A proline on one strand of the target lies beneath a cluster of antibody side chains, with a short loop on one side and a partly oily, partly charged helix nearby. The target is a DUF1508 domain-containing protein from Pseudonocardiaceae, possibly just one domain of it, and the binder is an antibody Fv, followed here through a ranked series of variants. All structures, and all verdicts on whether binding rises, falls or holds, are computed rather than measured.

Target sequence: MAVARFQIYRSSASGVTWRFLSANNRSLGQAVGGFPSVDACARAVAELRESLVNSTPALSRDTQLWSWRLRLGGTDLVVSSRRYHRRVQAQYACRSFLDLVGPAPVAAVEHF

Starting design: VH: QVQLQESGPGLVKPSQTLSLTCSFSGFSLTTSLTGAGWIRQPSGKGLEWLAYISYSGKTYYNPSLKSRLTISKDTSKNQVSLKITSVTAADTAVYFCARVFLRFGDYWGQGTLVTVSS VL: DIQMTQSTSSLSASVGDRVTITCRASQRISWFLAWYQQKPGKAVKLLIFYAFLEESGVPSRFSGSGSGTDYTLTISSLQQEDFATYFCQQLYSYPYTFGQGTKLEIK

Backbone model:
């Protein structure tokens, strides 16, 4: 089993970005958008950790699926990587992310 | 298993300084996003938040106790301490320490009674 | 300081009942609210954080809701072990004040 971790990678849609992987390699949460460089993305992960204490969770529904986000002062810092059929699943997923994110390392950068 | 244990004097005379220590096991005080706090409960009354220290060492205090409070941590011993100066009978309470994750006290100790009496 | 009011200090109920405990803040607190369970001689237990997120290991019969100034803790089917005192706490601004507590007693 891997450990829960941040992974910095290049996304076809967003350029350089990050995602948060569970120990089972499932993506739980991800950045909103991309970054100009690997270094900028790594700094954003570090700043995220420092900002979490001031962030608030939000649940939203689009069409018929639920997602969670973490917001700081009206700006979304993290969005769930998945969407969920039931609100309680999105709540559980958000709690799981918050429980795992504090001690989680940044894994080796891939696809560069 | 996260465990917290308060240690205190039991009895303190008025005008003295009350010193409390919280020992943590099952996690490290160097853990990111994780700090510690102190809460007290006078007999038959509600809970009163006293102080918080962040993982980076920043401190926050209840202004109603003004400058009487000092919270500190010793990461090498995995301990957090609280001092209350110039105590009176109003400081008689059960004192709890708590681990604080993202502002929330997710684990609490069992509490230790401190009585301020001549 | 933000005042937290739990208008009911004591509540009687039977096993199996649905119980709702309320907490009102003197100003908006933007879901920075926790619910705790306190039993004599035991460590205080966090039940709900961010107003609606259940802490790990908390039975699913506990749920939190609310927004702005008004927040609730609901126990959907009361169990014998749920008789305790319940406190809310705001974590929006220092000092992080508590409600007065609601003691849940057996009817």
């Amino acid at each position: 089993m891997a450990v829960a971790r941040f992974q910095i990678y290049r996304s076809s849609a967003s350029g350089v970005t990050w995602r948060f992987l569970s120990a089972n390699n499932r993506s739980l949460g991800q950045a909103v958008g991309g970054f100009p460089s690997v270094d900028a993305c790594a700094r954003a992960v570090a700043e995220l950790r420092e900002s979490l204490v001031n962030s608030t969770p939000a649940l939203s529904r689009d069409t018929q699926l639920w997602s969670w986000r973490l917001r700081l002062g009206g700006t979304d810092l993290v969005v769930s990587s998945r969407r969920y059929h039931r609100r309680v699943q999105a709540q559980y997923a958000c709690r799981s992310f918050l429980d795992l994110v504090g001690p989680a390392p940044v894994a080796a950068v891939e696809h560069f | 298993q996260v465990q917290l244990q308060e240690s205190g004097p039991g009895l303190v005379k008025p005008s003295q300084t009350l010193s409390l220590t919280c020992s943590f096991s099952g996690f490290s005080l160097t853990t990111s996003l994780t700090g510690a706090g102190w809460i007290r409960q006078p007999s038959g009354k509600g809970l009163e938040w006293l102080a918080y220290i962040s993982y980076s060492g920043k401190t926050y205090y209840n202004p109603s106790l003004k400058s009487r409070l000092t919270i500190s941590k010793d990461t090498s011993k995995n301990q957090v301490s609280l001092k209350i100066t110039s105590v009176t009978a109003a400081d008689t309470a059960v004192y709890f320490c708590a681990r604080v994750f993202l502002r929330f006290g997710d684990y609490w100790g069992q509490g230790t009674l401190v009585t301020v009496s001549s | 300081d933000i005042q937290m009011t739990q208008s009911t200090s004591s509540l009687s109920a039977s096993v199996g009942d649905r119980v709702t405990i309320t907490c009102r803040a003197s100003q908006r607190i933007s879901w920075f609210l926790a619910w705790y369970q306190q039993k004599p001689g035991k460590a205080v237990k966090l039940l709900i954080f961010y107003a609606f997120l259940e802490e790990s290991g908390v039975p699913s019969r506990f749920s939190g809701s609310g927004s702005g100034t008004d927040y609730t803790l609901t126990i959907s089917s009361l169990q014998q072990e749920d008789f305790a005192t319940y406190f809310c706490q705001q974590l929006y601004s220092y000092p992080y004040t508590f409600g007065q507590g609601t003691k849940l007693e057996i009817k």

Numbering runs sequentially along each chain. Binder residues are marked heavy or light, and the others belong to the target.

At the start, the heavy chain covers the target's Leu52, Val53, Asn54, Leu98 and Gly102. Light CDR-L2 surrounds the proline, Pro57, and reaches the helix bearing Gln91 and Arg95.

## Light Leu53 to Ser

Replacing light Leu53 with Ser is predicted to be harmful. This CDR-L2 leucine rests against Pro57 and Gln91, and serine is probably too small and polar to cover them. The variant has no reliably modelled pose, and the starting design stays.

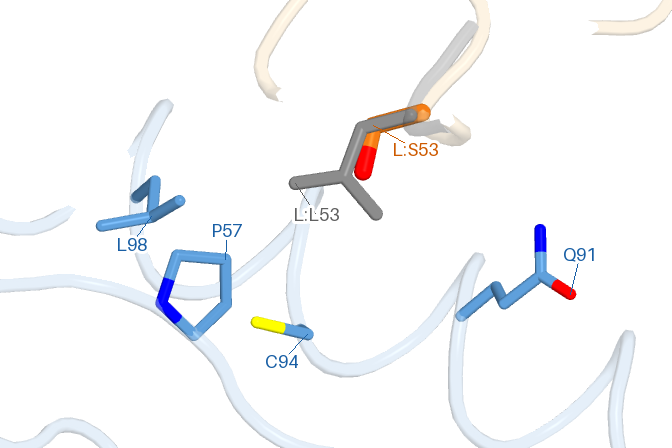
Light Leu53 to Ser, overlaid on the earlier pose, with the old side chain gray, the new one orange, and target Pro57, Gln91, Cys94 and Leu98 blue. Here and below, any dashes link polar atoms that lie close in one sampled model; a bond that most other predictions lack is treated as absent in the text.

## Heavy Phe101 to Tyr

With heavy Phe101 changed to Tyr, the design ranks far better. In CDR-H3, phenylalanine lies against Leu98. Tyrosine keeps that contact, extends to Gly102 and hydrogen bonds to the backbone of both, while light Leu53 picks up Cys94. Backbone groups at a helix end often lack partners, which may be why a hydroxyl suits this spot. This becomes the best design so far.

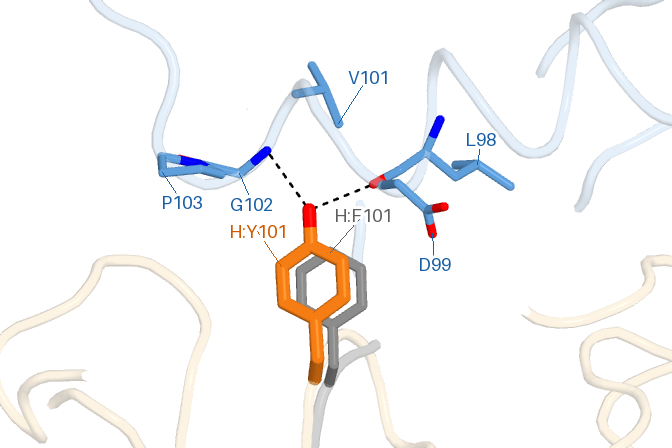
Heavy Phe101 to Tyr beside target Leu98, Asp99, Val101, Gly102 and Pro103.

## Heavy Ser32 to Pro and Ser56 to Lys

Together, heavy Ser32 to Pro and heavy Ser56 to Lys are predicted to be beneficial. In CDR-H1, serine only grazes Gly102, and proline similarly grazes Gly102 and Pro103. In CDR-H2, a serine with no lasting contact gives way to a lysine that forms a salt bridge with Glu50. Light Glu54 also gains a hydrogen bond to Tyr92. The charge pair or a stiffer loop could be responsible, but neither is tested alone. Both replacements carry forward.

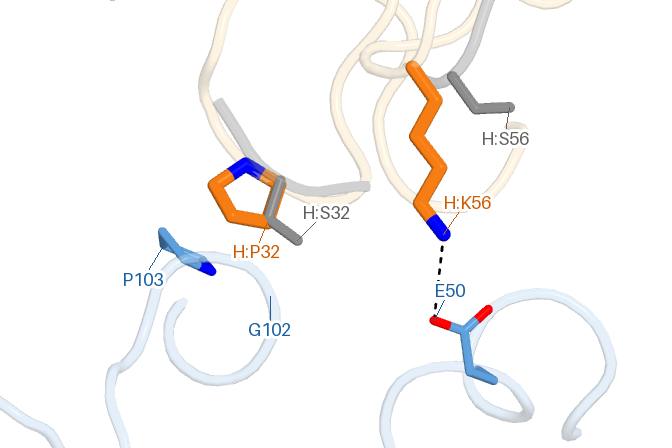
Heavy Ser32 to Pro and Ser56 to Lys with target Glu50, Gly102 and Pro103.

## Heavy Leu102 to Trp

Heavy Leu102 to Trp is predicted to be strongly deleterious. The CDR-H3 leucine nestles against Leu52 and Leu98. Tryptophan is also hydrophobic but may be too bulky here, though there is no dependable pose to confirm it. Leucine stays.

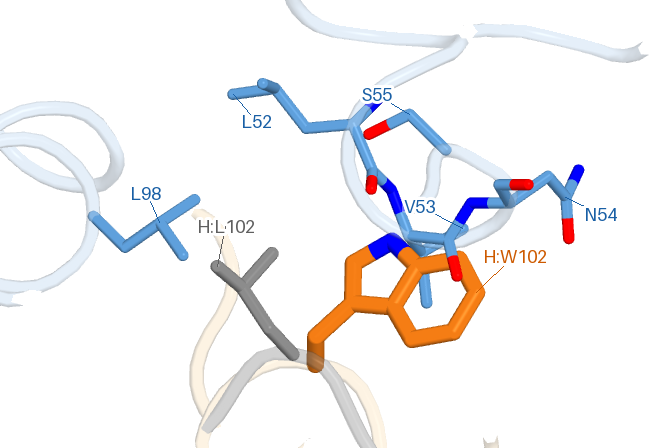
Heavy Leu102 to Trp, overlaid on the earlier pose, near target Leu52, Val53 and Leu98.

## Light Phe52 to Thr

Changing light Phe52 to Thr ranks far worse than the best design so far. The CDR-L2 ring covers Pro57, Leu59 and Gln91, and its backbone hydrogen bonds to Gln91. Threonine has only a backbone hydrogen bond to Arg87. Elsewhere, heavy Tyr101 lets go of Gly102 and light Tyr50 of Ser55, suggesting that the ring helps seat the whole antibody. New contacts, including a salt bridge from light Glu55 to Arg95, do not make up the loss.

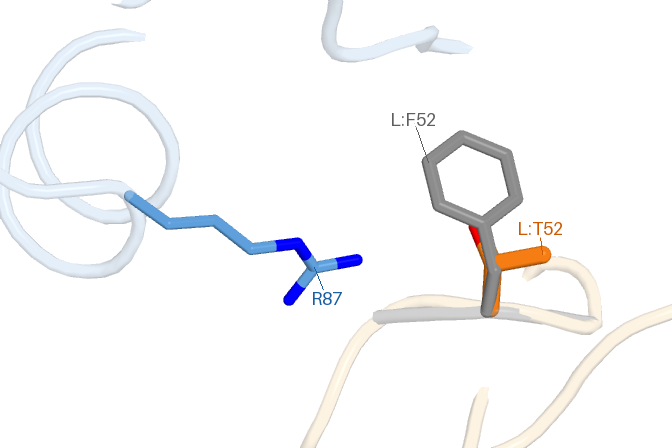
Light Phe52 to Thr near target Arg87, with the old binder overlaid on the new pose.

## Light Phe32 to Asn

A large penalty is predicted for light Phe32 to Asn. This CDR-L1 phenylalanine leans on Asn54 and Thr56, whereas asparagine hardly reaches Thr56. The hydrogen bonds from heavy Arg103 to Asn54 and from light Glu54 to Tyr92 also vanish. Although this target patch is polar, it seems to favor a broad ring over a small polar group.

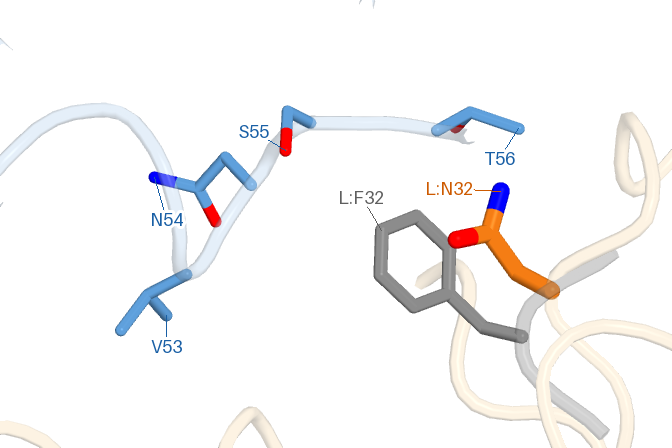
Light Phe32 to Asn beside target Val53, Asn54, Ser55 and Thr56.

## Light Phe32 to Ser

Light Phe32 to Ser ranks far worse as well. Serine merely brushes Thr56, and the same hydrogen bonds disappear. Neighboring light Trp31 now meets Thr56, but apparently cannot stand in for the missing ring.

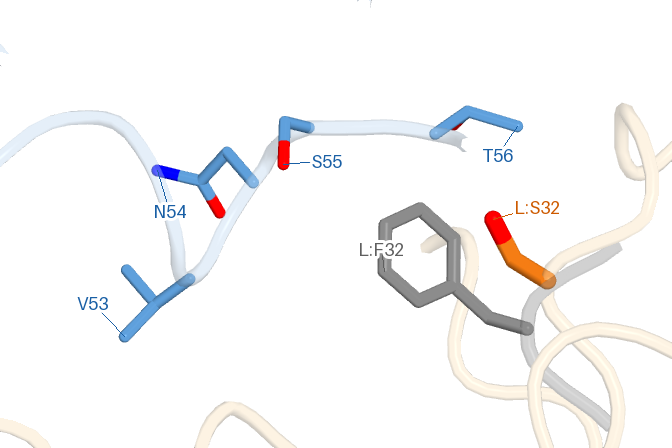
Light Phe32 to Ser with the target stretch from Val53 to Thr56.

## Heavy Phe104 to Tyr

Replacing heavy Phe104 with Tyr is predicted to be deleterious. Neither residue keeps steady contact with the target from this CDR-H3 position, so the contacts do not explain the result. The replacement is dropped.

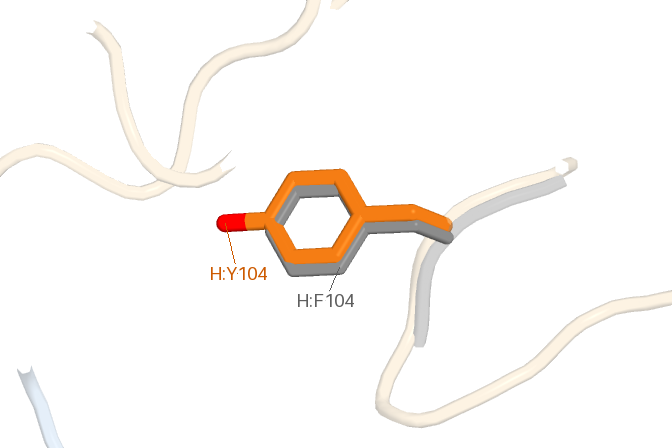
Heavy Phe104 to Tyr, with no target residue close enough to draw.

## Light Phe32 to Tyr and Ser56 to Glu

The design combining light Phe32 to Tyr with light Ser56 to Glu ranks worse. Tyrosine preserves the ring's contacts and adds hydrogen bonds to the backbone of Asn54 and Ser55. In CDR-L2, where serine skims Arg95, glutamate forms a salt bridge with it but also approaches the negatively charged Asp99. Repulsion, or the cost of burying a hydroxyl, might outweigh the new bonds. The two effects cannot be separated, and neither replacement is kept.

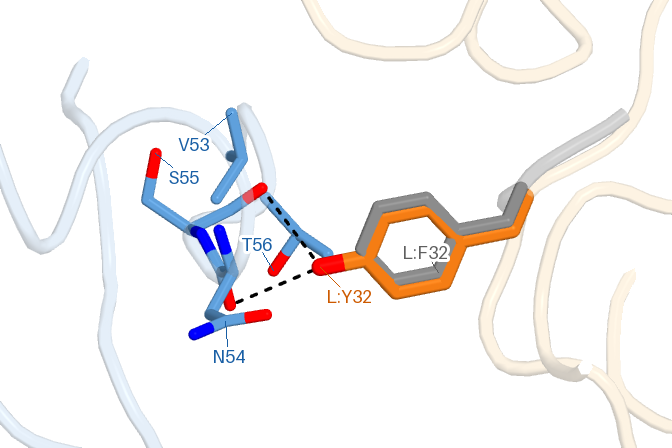
Light Phe32 to Tyr next to target Val53, Asn54, Ser55 and Thr56.

## Heavy Tyr101 to Gln

Heavy Tyr101 to Gln is predicted to be very harmful. Tyrosine both covers and hydrogen bonds to Leu98 and Gly102, while the glutamine variant cannot be placed with confidence. Glutamine can donate hydrogen bonds and phenylalanine offers a ring, but the position appears to want both features in one side chain.

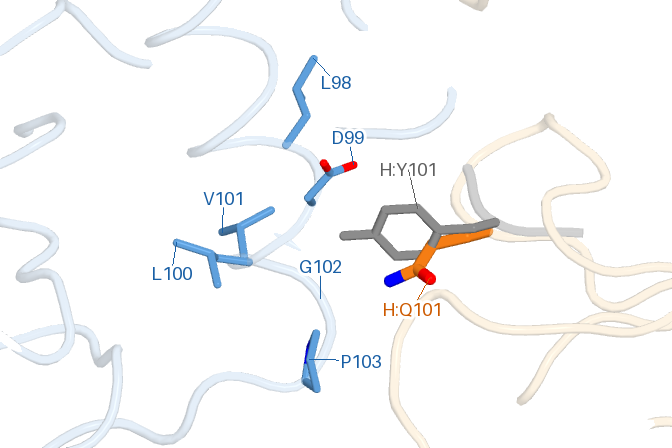
Heavy Tyr101 to Gln with the target stretch from Leu98 to Pro103.

## Heavy Arg103 to Leu

When heavy Arg103 becomes Leu, the design ranks far worse. This CDR-H3 arginine lies along Val53 and hydrogen bonds to its backbone and to Asn54. The new pose is uncertain, but a leucine side chain cannot make such bonds, which is a likely cause.

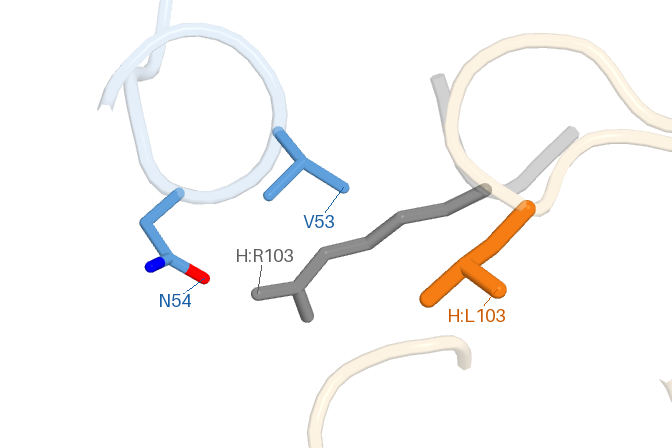
Heavy Arg103 to Leu, overlaid on the earlier pose, beside target Val53 and Asn54.

## Heavy Arg103 to Thr and light Tyr50 to Asp

Pairing heavy Arg103 to Thr with light Tyr50 to Asp is predicted to be highly deleterious. Threonine lacks arginine's reach toward Val53 and Asn54. The CDR-L2 tyrosine hydrogen bonds to the Ser55 backbone and covers Pro57 and Leu98, a nonpolar surface that should suit aspartate poorly. No trustworthy pose emerges, and either replacement could be to blame.

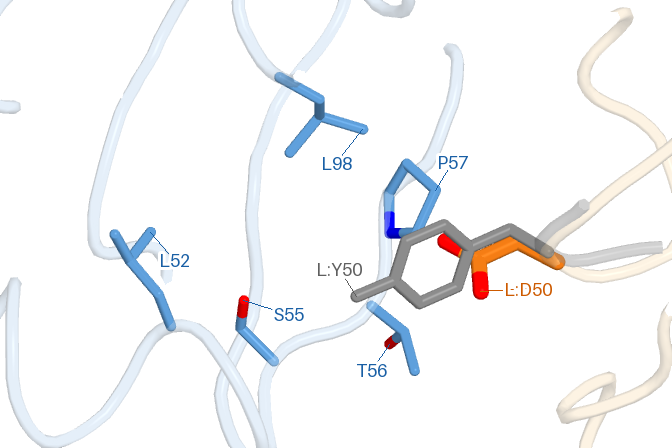
Light Tyr50 to Asp, overlaid on the earlier pose, near target Ser55, Pro57 and Leu98.

## Light Phe32 to His

Light Phe32 to His ranks far below the best design so far. Histidine makes only glancing contact from Val53 to Thr56, and the hydrogen bonds from light Tyr50 to Ser55 and from light Glu54 to Tyr92 are lost. Aromatic character alone seems insufficient, with phenylalanine's larger, less polar face probably mattering too.

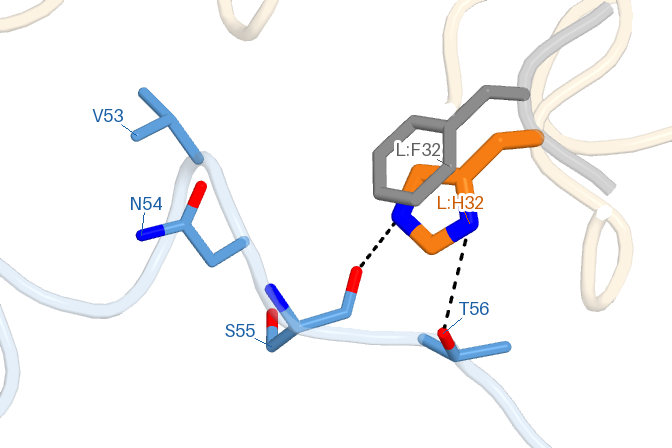
Light Phe32 to His alongside target Val53, Asn54, Ser55 and Thr56.

## Light Glu55 to Asp

Shortening light Glu55 to Asp is predicted to be neutral. Either way, this CDR-L2 position holds a negative charge near Asp99, so any repulsion presumably persists. Light Glu54 loses its hydrogen bond to Tyr92 at no evident cost. Glutamate is retained.

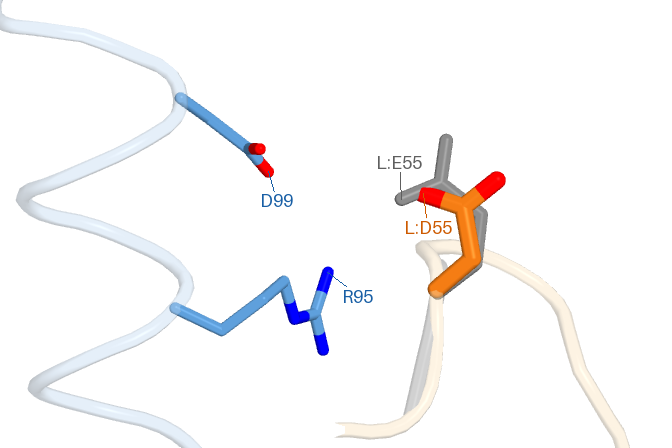
Light Glu55 to Asp near target Arg95 and Asp99.

## Light Glu55 to Arg

Switching light Glu55 to Arg is predicted to be helpful. Arginine only brushes Arg95, but it removes the negative charge beside Asp99. Since aspartate makes little difference, relief of repulsion is a plausible reason. Nearby, light Glu54 trades its hydrogen bonds with Tyr92 and Arg95 for bonding to Gln91, and light Tyr50 loses its bond to Ser55. This is now the best design so far.

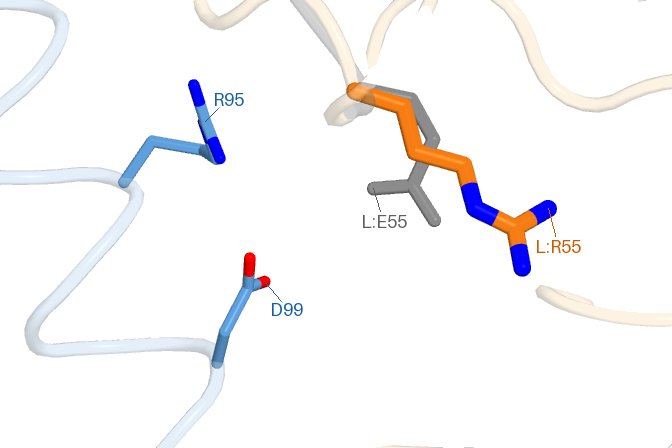
Light Glu55 to Arg near target Arg95 and Asp99.

## Heavy Pro32 to Leu and Leu102 to Phe

Heavy Pro32 to Leu with heavy Leu102 to Phe ranks far worse. The new leucine settles against Arg49, which proline only grazes. Phenylalanine spreads beyond Leu52 to Val53, Leu98 and Val101, while heavy Tyr101 loses its packing against Leu98. Crowding by the larger ring would agree with the tryptophan result, although the loss of proline may contribute. Neither replacement carries forward.

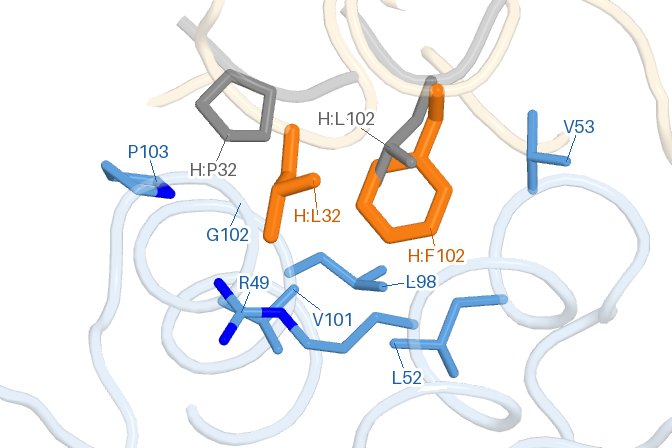
Heavy Pro32 to Leu and Leu102 to Phe among target Arg49, Leu52, Val53, Leu98 and Val101.

## Heavy Lys58 to Arg

Heavy Lys58 to Arg is predicted to be harmless, with no gain either. Both side chains are positive, and neither engages the target steadily from this CDR-H2 position. Lysine remains.

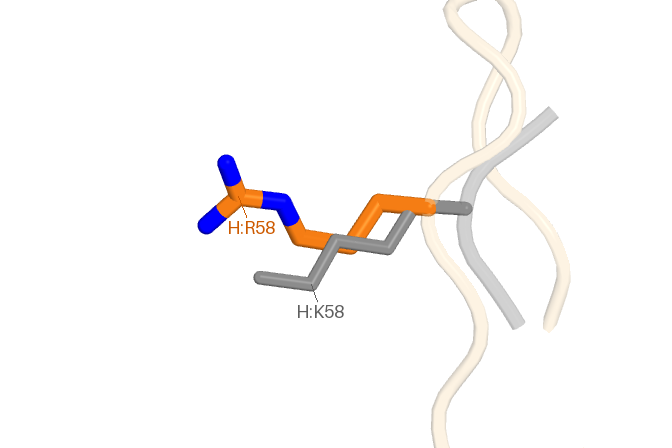
Heavy Lys58 to Arg, with no target residue near enough to show.

## Light Tyr50 to Gly

Light Tyr50 to Gly is predicted to be severely deleterious. The ring spans Thr56, Pro57 and Leu98, whereas glycine scarcely meets Pro57. Heavy Leu33 also shifts from Leu52 to Arg49, and light Glu54 loses its bond to Gln91. Removing the side chain probably leaves a gap between the target's strand and helix contacts, and may loosen the antibody loop.

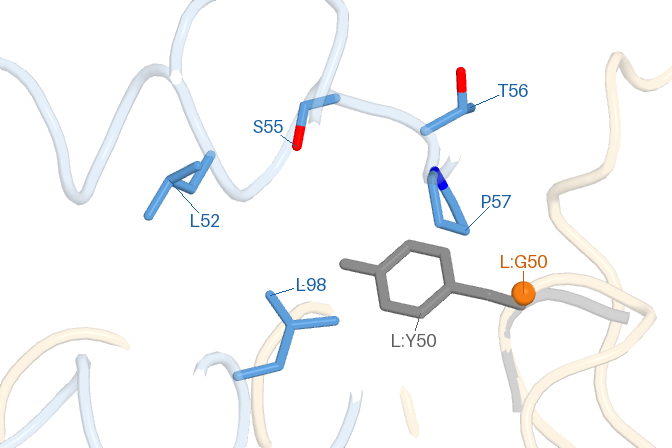
Light Tyr50 to Gly with target Leu52, Ser55, Thr56, Pro57 and Leu98.

## What this target wants

The best design overall carries heavy Ser32 to Pro, heavy Ser56 to Lys, heavy Phe101 to Tyr and light Glu55 to Arg. It ranks far better than the start, and its interface is predicted with confidence.

Final design: VH: QVQLQESGPGLVKPSQTLSLTCSFSGFSLTTPLTGAGWIRQPSGKGLEWLAYISYKGKTYYNPSLKSRLTISKDTSKNQVSLKITSVTAADTAVYFCARVYLRFGDYWGQGTLVTVSS VL: DIQMTQSTSSLSASVGDRVTITCRASQRISWFLAWYQQKPGKAVKLLIFYAFLERSGVPSRFSGSGSGTDYTLTISSLQQEDFATYFCQQLYSYPYTFGQGTKLEIK

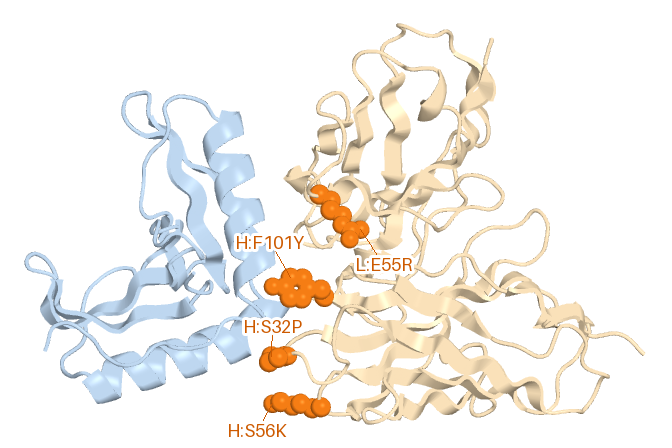
The final complex, with the target pale blue, the binder pale orange and the side chains that differ from the start as orange spheres.

In CDR-H3, the predictions favor a tyrosine at heavy 101 to cover and hydrogen bond to the helix end at Leu98 and Gly102. They favor a moderately sized hydrophobe, leucine, at heavy 102 against Leu52, and a long hydrogen bond donor, arginine, at heavy 103 for Val53 and Asn54.

On the light chain, they favor broad, largely nonpolar side chains: light Phe32 over Asn54 and Thr56, and light Tyr50, Phe52 and Leu53 around Pro57. Near Asp99, arginine is preferred to either acid at light 55. Heavy Pro32 and Lys56 are supported only as a pair, and the Glu50 salt bridge is not among the final design's modelled contacts.

The predictions argue against shrinking the contacting rings or light Leu53, enlarging heavy 102, adding a hydroxyl to heavy Phe104 and placing negative charge beside Asp99. Extra contacts alone do not ensure a better rank, especially when they come with like charges or displace a neighbor's packing.